# Nanobody designs against a bacterial aldolase

The target is bacterial 4-hydroxy-4-methyl-2-oxoglutarate aldolase.

Target sequence: MVIQTADLCDANEGKVRIVSPMFRSYGGRPAFGGPIATLKVFEDNSLVRKALETDGHGQVLVIDGGGSMRCALVGDQLAQLGVANGWAGVIVYGCIRDSKAIGTMDLGVFALGTHPLKSIKKGAGDTDIPITFGGVSFVPGQYVYADEDGVVVSEIPLL

Starting nanobody: QVQLVESGGGLVQAGGSLRLSCAASGSFGFFVRMGWYRQAPGKQRELVAAIKRIGFTDYADSVKGRFTISRGNAKNTVYLQMNSLSVEDTAVYYCAALSSSGASYDFSDDDYVYWGQGTQVTVSS

Folding the sequences together gives this model.
């Protein structure tokens, strides 16, 4: 029901993996969680759009953008698709833009920062593979939980 | 153990519609890919439609525009809506699922770990 990552860690000692502190919260939903879906892209958000256009089923889209600080992978249009299609949130190892608009949306959005430039759209990337950043592997079908204190990953649902 | 349970097959007139359902039981986690394959008498099993956890779909050319695969709200449930059926769609339809490890966007049947028992779809002219 209510996501508090500190409480999840206390209650599930030894069963959670903790992502290194690196993210800022940009979405209107400061705490969010759900089953993991993954993308691995580099400065190309074609697959991000394609994913957010599908039914999210309460999943969190975890995007390995390579940590690029040179363009944004998610803007207000893609975030709005996430809201409309029932995604719980998006975690971007990279940048977003349109942060003011995104901050008004009922969606979790974590990213390394903002960048005003858009990414390219050449359809490149990989989906549904394990991705690794912040000292943690994000495995499709496992679970992620995020709030103001951090991000935790678990093999099983914690809520 | 994980079991895939198909339902919704049967006899239908050409031009008609059927909706197949598949649900996994006994699975703790989510599958990264689920799909439908079919095998007509004397033919090799072929992909009909597949859907990845992320929502991406793939369809055989012969069914594109007529069939739609979708995920259900229940964990590890998929549907195949089959419209504008013809006698060439007559086959046993199998549900298949792939676990998370080693997954790729390749919808080859070599990667599927679990298969259902199959449900017969017969299209009469």
């Amino acid at each position: 029901m209510v996501i508090q990552t500190a409480d999840l860690c206390d209650a599930n000692e030894g069963k959670v993996r903790i992502v290194s502190p690196m993210f800022r919260s940009y979405g209107g939903r400061p705490a969010f969680g759900g089953p993991i879906a993954t993308l691995k892209v580099f400065e190309d958000n074609s697959l991000v759009r394609k994913a957010l256009e599908t039914d999210g089923h309460g999943q969190v889209l975890v995007i390995d953008g390579g940590g690029s600080m040179r363009c944004a992978l998610v803007g207000d249009q893609l975030a709005q698709l996430g809201v409309a299609n029932g995604w719980a949130g998006v975690i971007v190892y990279g940048c977003i833009r349109d942060s003011k608009a995104i901050g008004t949306m009922d969606l979790g959005v974590f990213a390394l920062g903002t960048h005003p430039l858009k990414s390219i759209k050449k359809g490149a990337g990989d989906t549904d593979i394990p991705i690794t950043f912040g000292g943690v592997s994000f495995v499709p079908g496992q679970y992620v939980y995020a709030d103001e204190d951090g991000v935790v990953v678990s093999e099983i649902p914690l809520l | 153990q994980v079991q895939l349970v198909e339902s919704g097959g049967g006899l239908v007139q050409a031009g008609g519609s059927l909706r197949l359902s598949c649900a996994a039981s006994g699975s703790f986690g989510f599958f990264v890919r689920m799909g439908w394959y079919r095998q007509a008498p004397g033919k090799q099993r072929e992909l009909v439609a597949a859907i990845k956890r992320i929502g991406f779909t793939d369809y055989a050319d012969s069914v594109k525009g007529r069939f739609t695969i979708s995920r259900g709200n229940a964990k590890n449930t998929v549907y195949l809506q089959m419209n504008s059926l013809s006698v060439e769609d007559t086959a046993v339809y199998y549900c298949a699922a792939l676990s998370s490890s080693g997954a790729s966007y390749d919808f080859s049947d070599d990667d599927y770990v679990y298969w259902g028992q199959g449900t017969q779809v017969t299209v009469s002219s």

Every structure and outcome here is computed rather than measured, with effects judged by comparing predicted interfaces.

## CDR2 and the surface around target T127

The first design is F28→S/K52→S, with residues numbered sequentially along each chain. Binder F28, in CDR1, grazes target P157, while K52, in CDR2, hydrogen-bonds to target T127 and rests against D128. Carrying these swaps, the binder is predicted to bind far worse than the start, which remains the working design. No reliable bound pose emerges. Losing the lysine's hydrogen bond and its charge beside an aspartate is a plausible cause, though neither swap is tested alone.

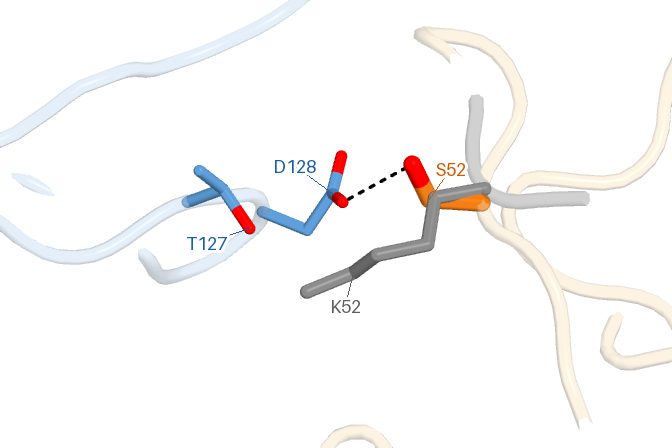
K52→S beside target T127 and D128, with the old side chain gray, the new one orange and target residues blue. The close-ups each come from a single predicted structure, whose polar contacts are dashed; the text counts only contacts that most of the models share.

I54→N/F56→Y/Y105→E alters CDR2 and CDR3. Binder I54 nestles among target A37, L39, A51, L61, T127 and D128, with a backbone hydrogen bond to T54. Binder F56 lies against target L47, K50, A51 and T127, and binder Y105 has no lasting contact. Predicted binding deteriorates sharply, and the nanobody cannot be placed with confidence. Both CDR2 swaps bring polar groups to a largely nonpolar surface, which may be the cost.

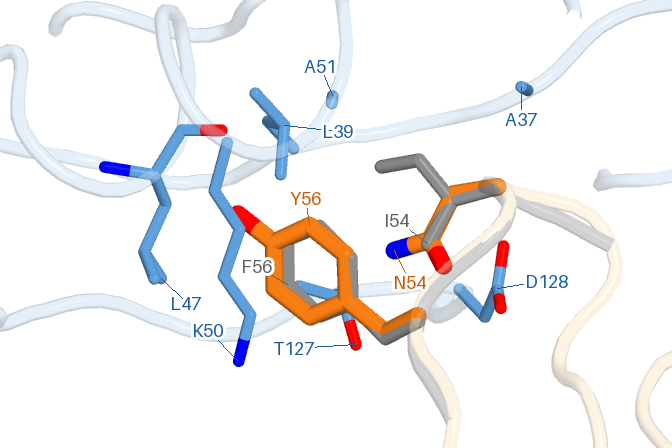
I54→N/F56→Y laid onto the earlier pose, among target A37, L39, L47, K50, A51, T127 and D128.

F56→Y alone adds a hydroxyl to the ring that meets the target helix at L47, K50 and A51. The prediction is that binding is far down, with no dependable pose. This swap is therefore damaging by itself, perhaps because the hydroxyl is crowded or sheds water without finding a partner.

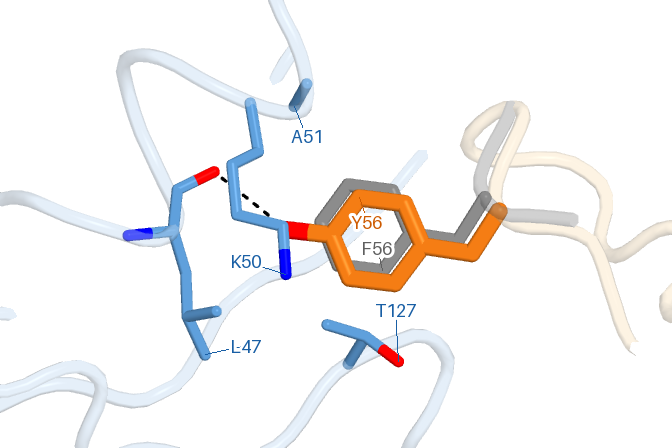
F56→Y with target L47, K50, A51 and T127.

F28→T/K52→G/R53→L revisits the binder residues near target P157 and T127 and also replaces R53. That CDR2 arginine contacts target A37, Q59, P140 and G141, with a hydrogen bond to Q59 and backbone bonds to Q59 and D128. The variant's predicted affinity is far lower than the working design's. Without a settled pose the cause is uncertain, though this design, like the first, removes both F28 and K52.

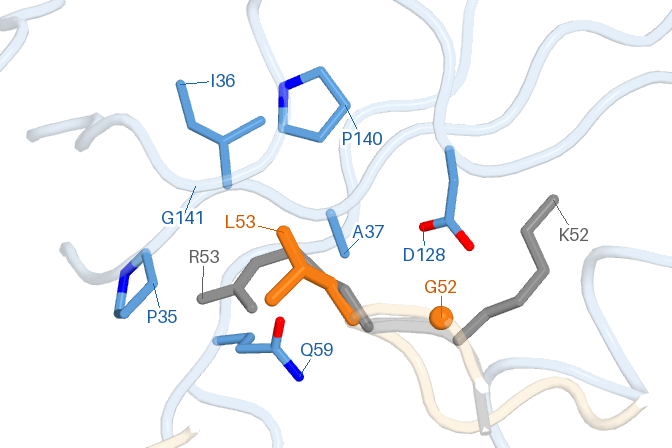
R53→L and K52→G near target A37, Q59, D128, P140 and G141.

I54→L moves a branch of the side chain seated among target A37, L39, A51 and L61. The computed effect is strongly unfavorable, and no trustworthy complex forms. Since leucine matches isoleucine in size and is similarly hydrophobic, this pocket probably selects for shape as well.

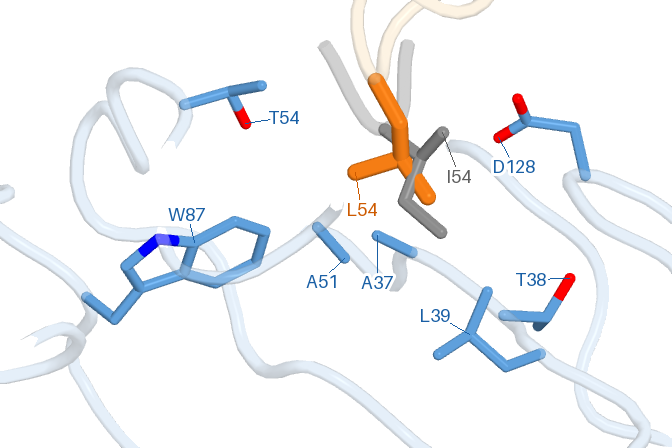
I54→L among target A37, T38, L39, A51, T54, W87 and D128.

## The loops facing target P140 and the helix

In F30→Y/S100→R/Y105→K, the old CDR1 residue F30 leans on target P35. In CDR3, S100 skims target V139 and P140, and binder Y105 makes no regular contact. The modelled interface is better than the working design's, and this becomes the new working design. Y30 now lies against target V139, P140 and G141, while neither new CDR3 residue holds a contact. That suggests the tyrosine contributes, but the swaps are not separated.

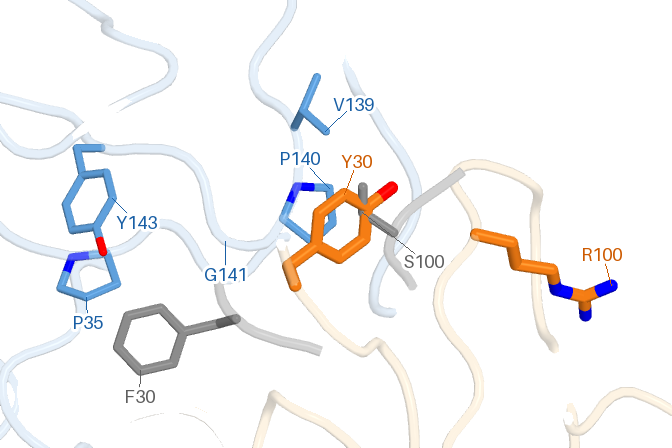
F30→Y and S100→R with target P35, V139, P140, G141 and Y143.

F56→Q puts a flexible amide where the ring covers target L47, K50, A51 and T127. With it, the binder is expected to be severely impaired relative to the working design. No convincing pose is found. As with tyrosine, a polar group seems poorly suited to this face of the helix.

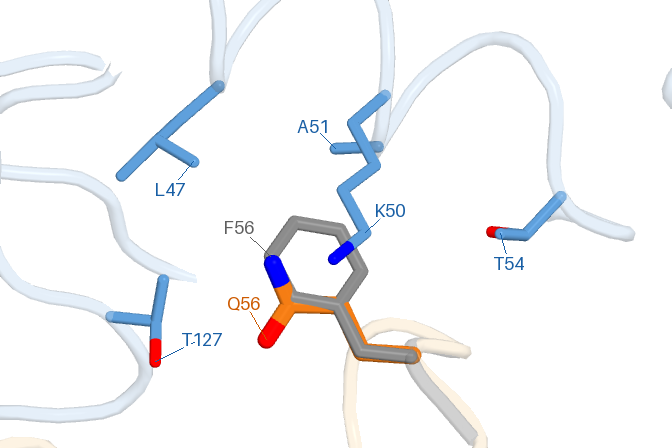
F56→Q laid onto the earlier pose, beside target L47, K50, A51, T54 and T127.

R100→S/S104→G changes CDR3 residues that have no stable hold on the target, restoring the original serine at 100. Predicted binding improves, and both swaps are carried forward. S100 again brushes target V139 and P140, G104 lightly meets target D128 and I129, and binder A103 gains packing against target P130 and P140. A smaller side chain at 100, a more flexible backbone at 104, or both may let the loop settle closer.

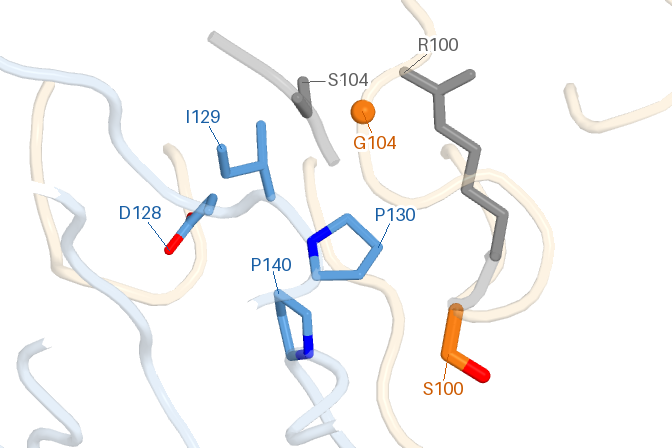
R100→S/S104→G near target D128, I129, P130 and P140, with the old binder laid onto the new pose.

R53→L now comes alone. In the working design the arginine touches target A37, hydrogen-bonds to Q59 and makes backbone bonds to Q59 and D128. The prediction is that binding is up, so L53 joins the working design. Leucine keeps the backbone bonds and fits against target Q59 and P140, although binder A103 loses its packing on P140. Compact nonpolar contact appears to be worth more here than arginine's hydrogen bond. The earlier loss with F28→T/K52→G/R53→L thus more likely reflects the other swaps, though the background differs.

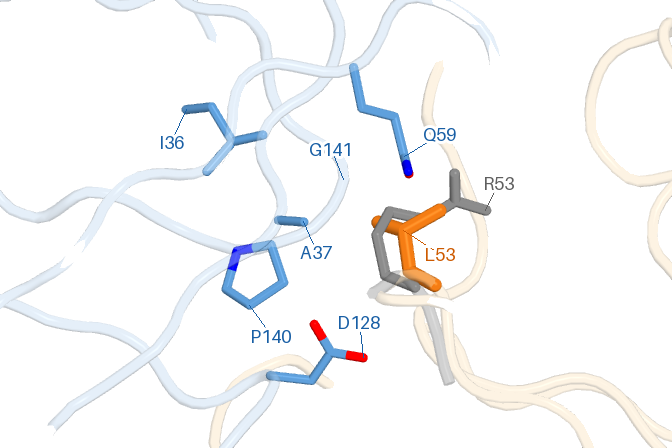
R53→L with target I36, A37, Q59, D128, P140 and G141.

## CDR1 and CDR2 between target Y143 and T54

Y30→S/F56→A removes two rings. Binder Y30 by now rests on target P35, G141 and Y143, and binder F56 still covers the target helix and T127. This variant has far lower predicted affinity than the working design and no well-defined pose. Lost packing surface is a reasonable explanation, but it cannot be divided between the sites.

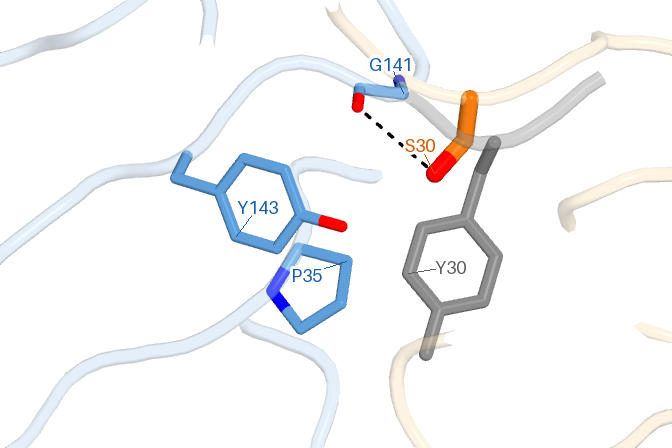
Y30→S beside target P35, G141 and Y143.

V32→M/L53→V/I54→E replaces the CDR1 valine on target P140, the leucine on target Q59 and P140, and the isoleucine in the pocket. The modelled effect is heavily unfavorable, leaving the binder's placement unresolved. Burying a carboxylate near target L39 and L61 is the most obvious liability, although the other swaps may add to it.

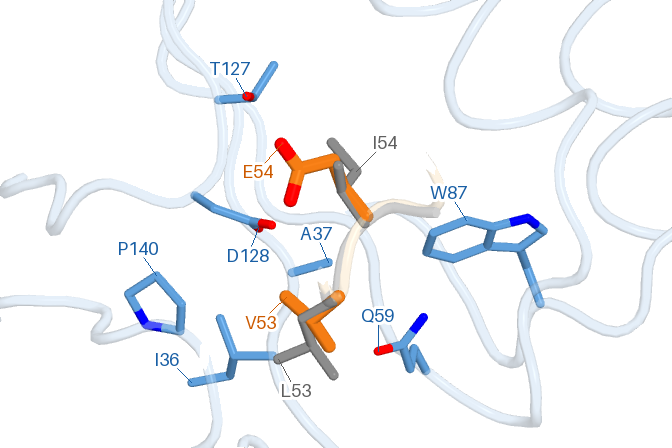
I54→E and L53→V laid onto the earlier pose, near target A37, Q59, W87, T127, D128 and P140.

In F28→R/Y30→P/L53→D, the outgoing F28 now touches target I156, Y30 covers target P35, G141 and Y143, and L53 meets target Q59 and P140. The interface is predicted to be far worse than the working design's, with no reliable pose to inspect. Proline could distort CDR1, aspartate could be repelled by target D128, and arginine could pack poorly on target I156.

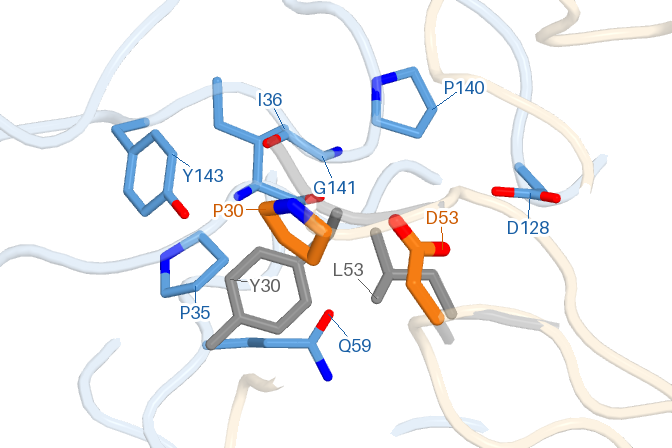
L53→D and Y30→P with target P35, Q59, D128, P140, G141 and Y143.

G29→D/Y30→R/G55→A exchanges the same tyrosine and two glycines. Binder G29 just reaches target G141, and binder G55 grazes target T54. Carrying these swaps, the binder is greatly impaired in predicted binding. R30 keeps the tyrosine's partners, D29 has no consistent contact, and A55 presses on target T54. However, binder I54 loses a backbone bond it has acquired to target D128, and framework R71 leaves target H57. The added methyl may displace CDR2, though the CDR1 swaps could also matter.

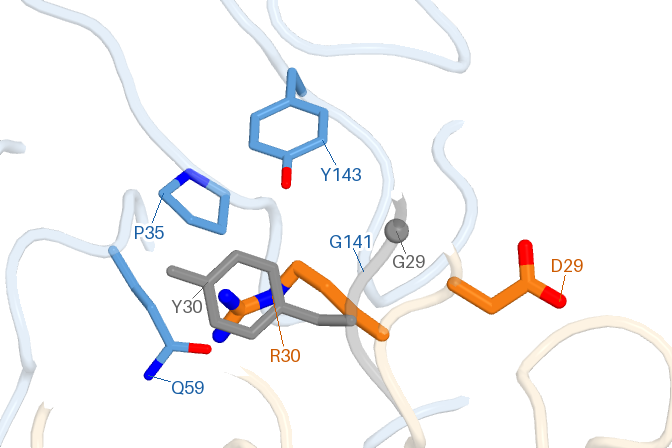
Y30→R and G29→D near target P35, Q59, G141 and Y143.

Y30→N/G55→N places amides where the tyrosine meets target P35, G141 and Y143 and the glycine skirts target T54. Computed binding deteriorates steeply, despite new hydrogen bonds from N30 to target Y143 and the G141 backbone, and from N55 to the backbone of target D55. Binder I54 gains contact with target W87 but loses L39, L61 and its backbone bond to D128. The new polar contacts apparently cannot repay a poorly seated isoleucine.

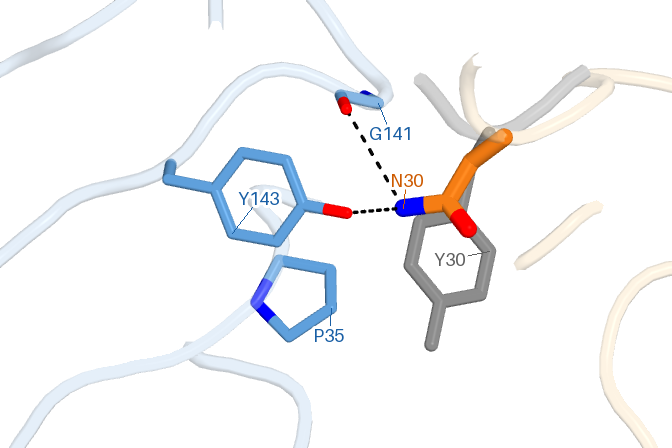
Y30→N beside target P35, G141 and Y143.

V32→Y/G55→S/S101→Y enlarges the valine on target P140, the glycine by target T54, and a CDR3 serine that brushes target D128 and I129. The prediction puts binding far down. Y32 only skims target D128 and P140, binder Y101 finds no regular partner, and S55 sits against target T54. Binder I54 again loses its backbone bond to target D128. That loss accompanies every replacement of G55, suggesting that the turn needs glycine, although none is tested alone.

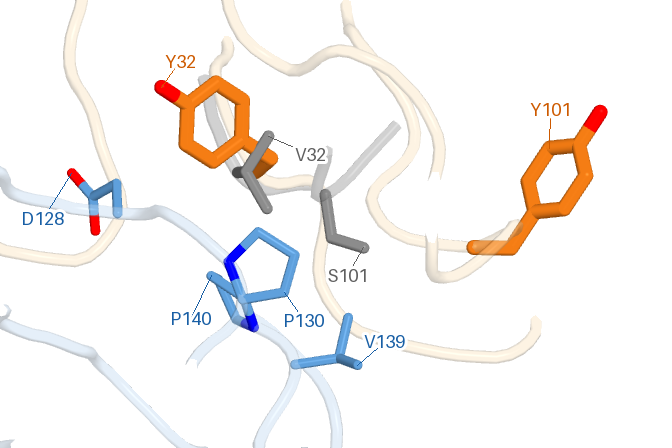
V32→Y and S101→Y with target D128, P130, V139 and P140.

G29→D/F56→V changes the glycine near target G141 and the ring on target L47, K50, A51 and T127. The variant's predicted affinity is similar to that of the working design, which is retained. V56 has no persistent contact, while D29 lightly touches target G141, Q142, Y143 and E155. Binder K75 gains a hydrogen bond to target Y143, and binder A103 regains target P140. These gains may offset the missing ring, and valine brings no polar group to the helix.

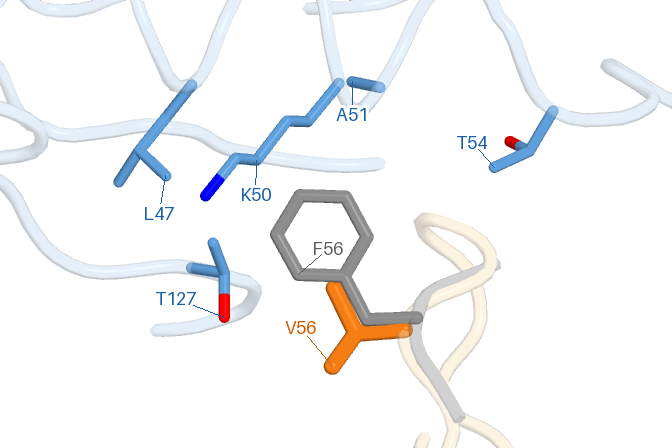
F56→V beside target L47, K50, A51, T54 and T127.

L53→H replaces the leucine that lies against target Q59 and P140 and makes backbone bonds to Q59 and D128. The predicted effect is unfavorable, so leucine stays. H53 contacts target D128 and P140 and keeps the D128 bond, but loses Q59. Binder Y30 also shifts from target P35, G141 and Y143 to V139, P140 and a hydrogen bond with the D128 backbone. The rigid, more polar imidazole may fit less well and disturb neighboring CDR1.

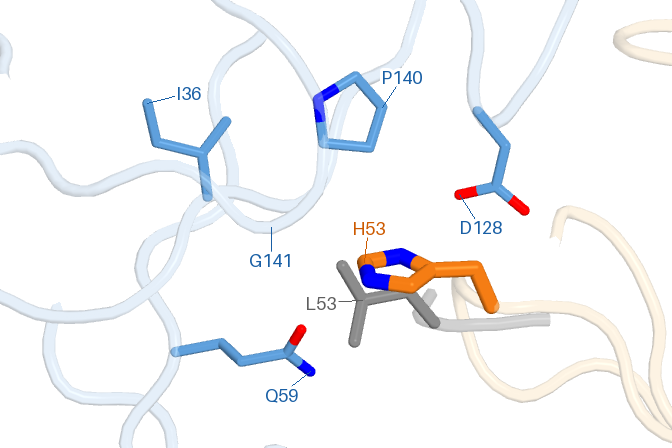
L53→H with target I36, Q59, D128, P140 and G141.

## The whole interface

The best design carries F30→Y/R53→L/S104→G/Y105→K. It is predicted to bind far better than the start, and its interface is modelled with confidence.

Final nanobody: QVQLVESGGGLVQAGGSLRLSCAASGSFGYFVRMGWYRQAPGKQRELVAAIKLIGFTDYADSVKGRFTISRGNAKNTVYLQMNSLSVEDTAVYYCAALSSSGAGKDFSDDDYVYWGQGTQVTVSS

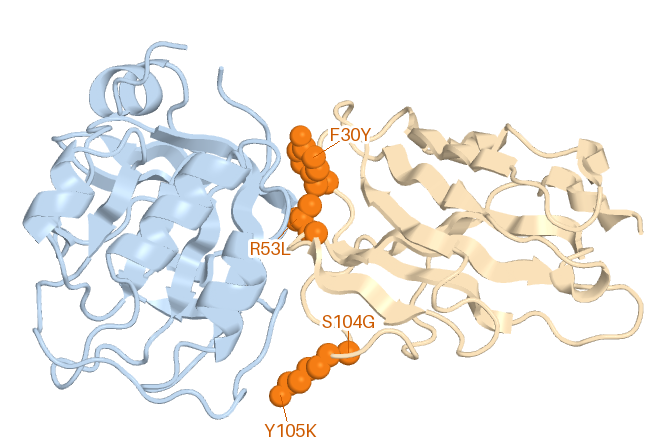
The final complex, with the target pale blue, the binder pale orange and side chains that differ from the start as orange spheres.

The predictions favor an interface centered on CDR2. Binder position 54 wants isoleucine in the pocket formed by target A37, L39, A51 and L61, where even leucine fares badly. At 53, leucine against target Q59 and P140 does better than arginine or histidine. Phenylalanine at 56 suits the target helix, although valine is tolerated alongside G29→D.

Evidence from combined swaps also favors keeping binder K52 for its bond to target T127, glycine at 55, and a ring at 30 over target P35, G141 and Y143. Binder F28 and V32 supply nonpolar contact with target I156 and P140, respectively, and small residues at 100 and 104 appear to suit CDR3. The predictions argue against polar side chains at 54 or 56, added bulk at 55, and new hydrogen bonds that come at the expense of I54's fit.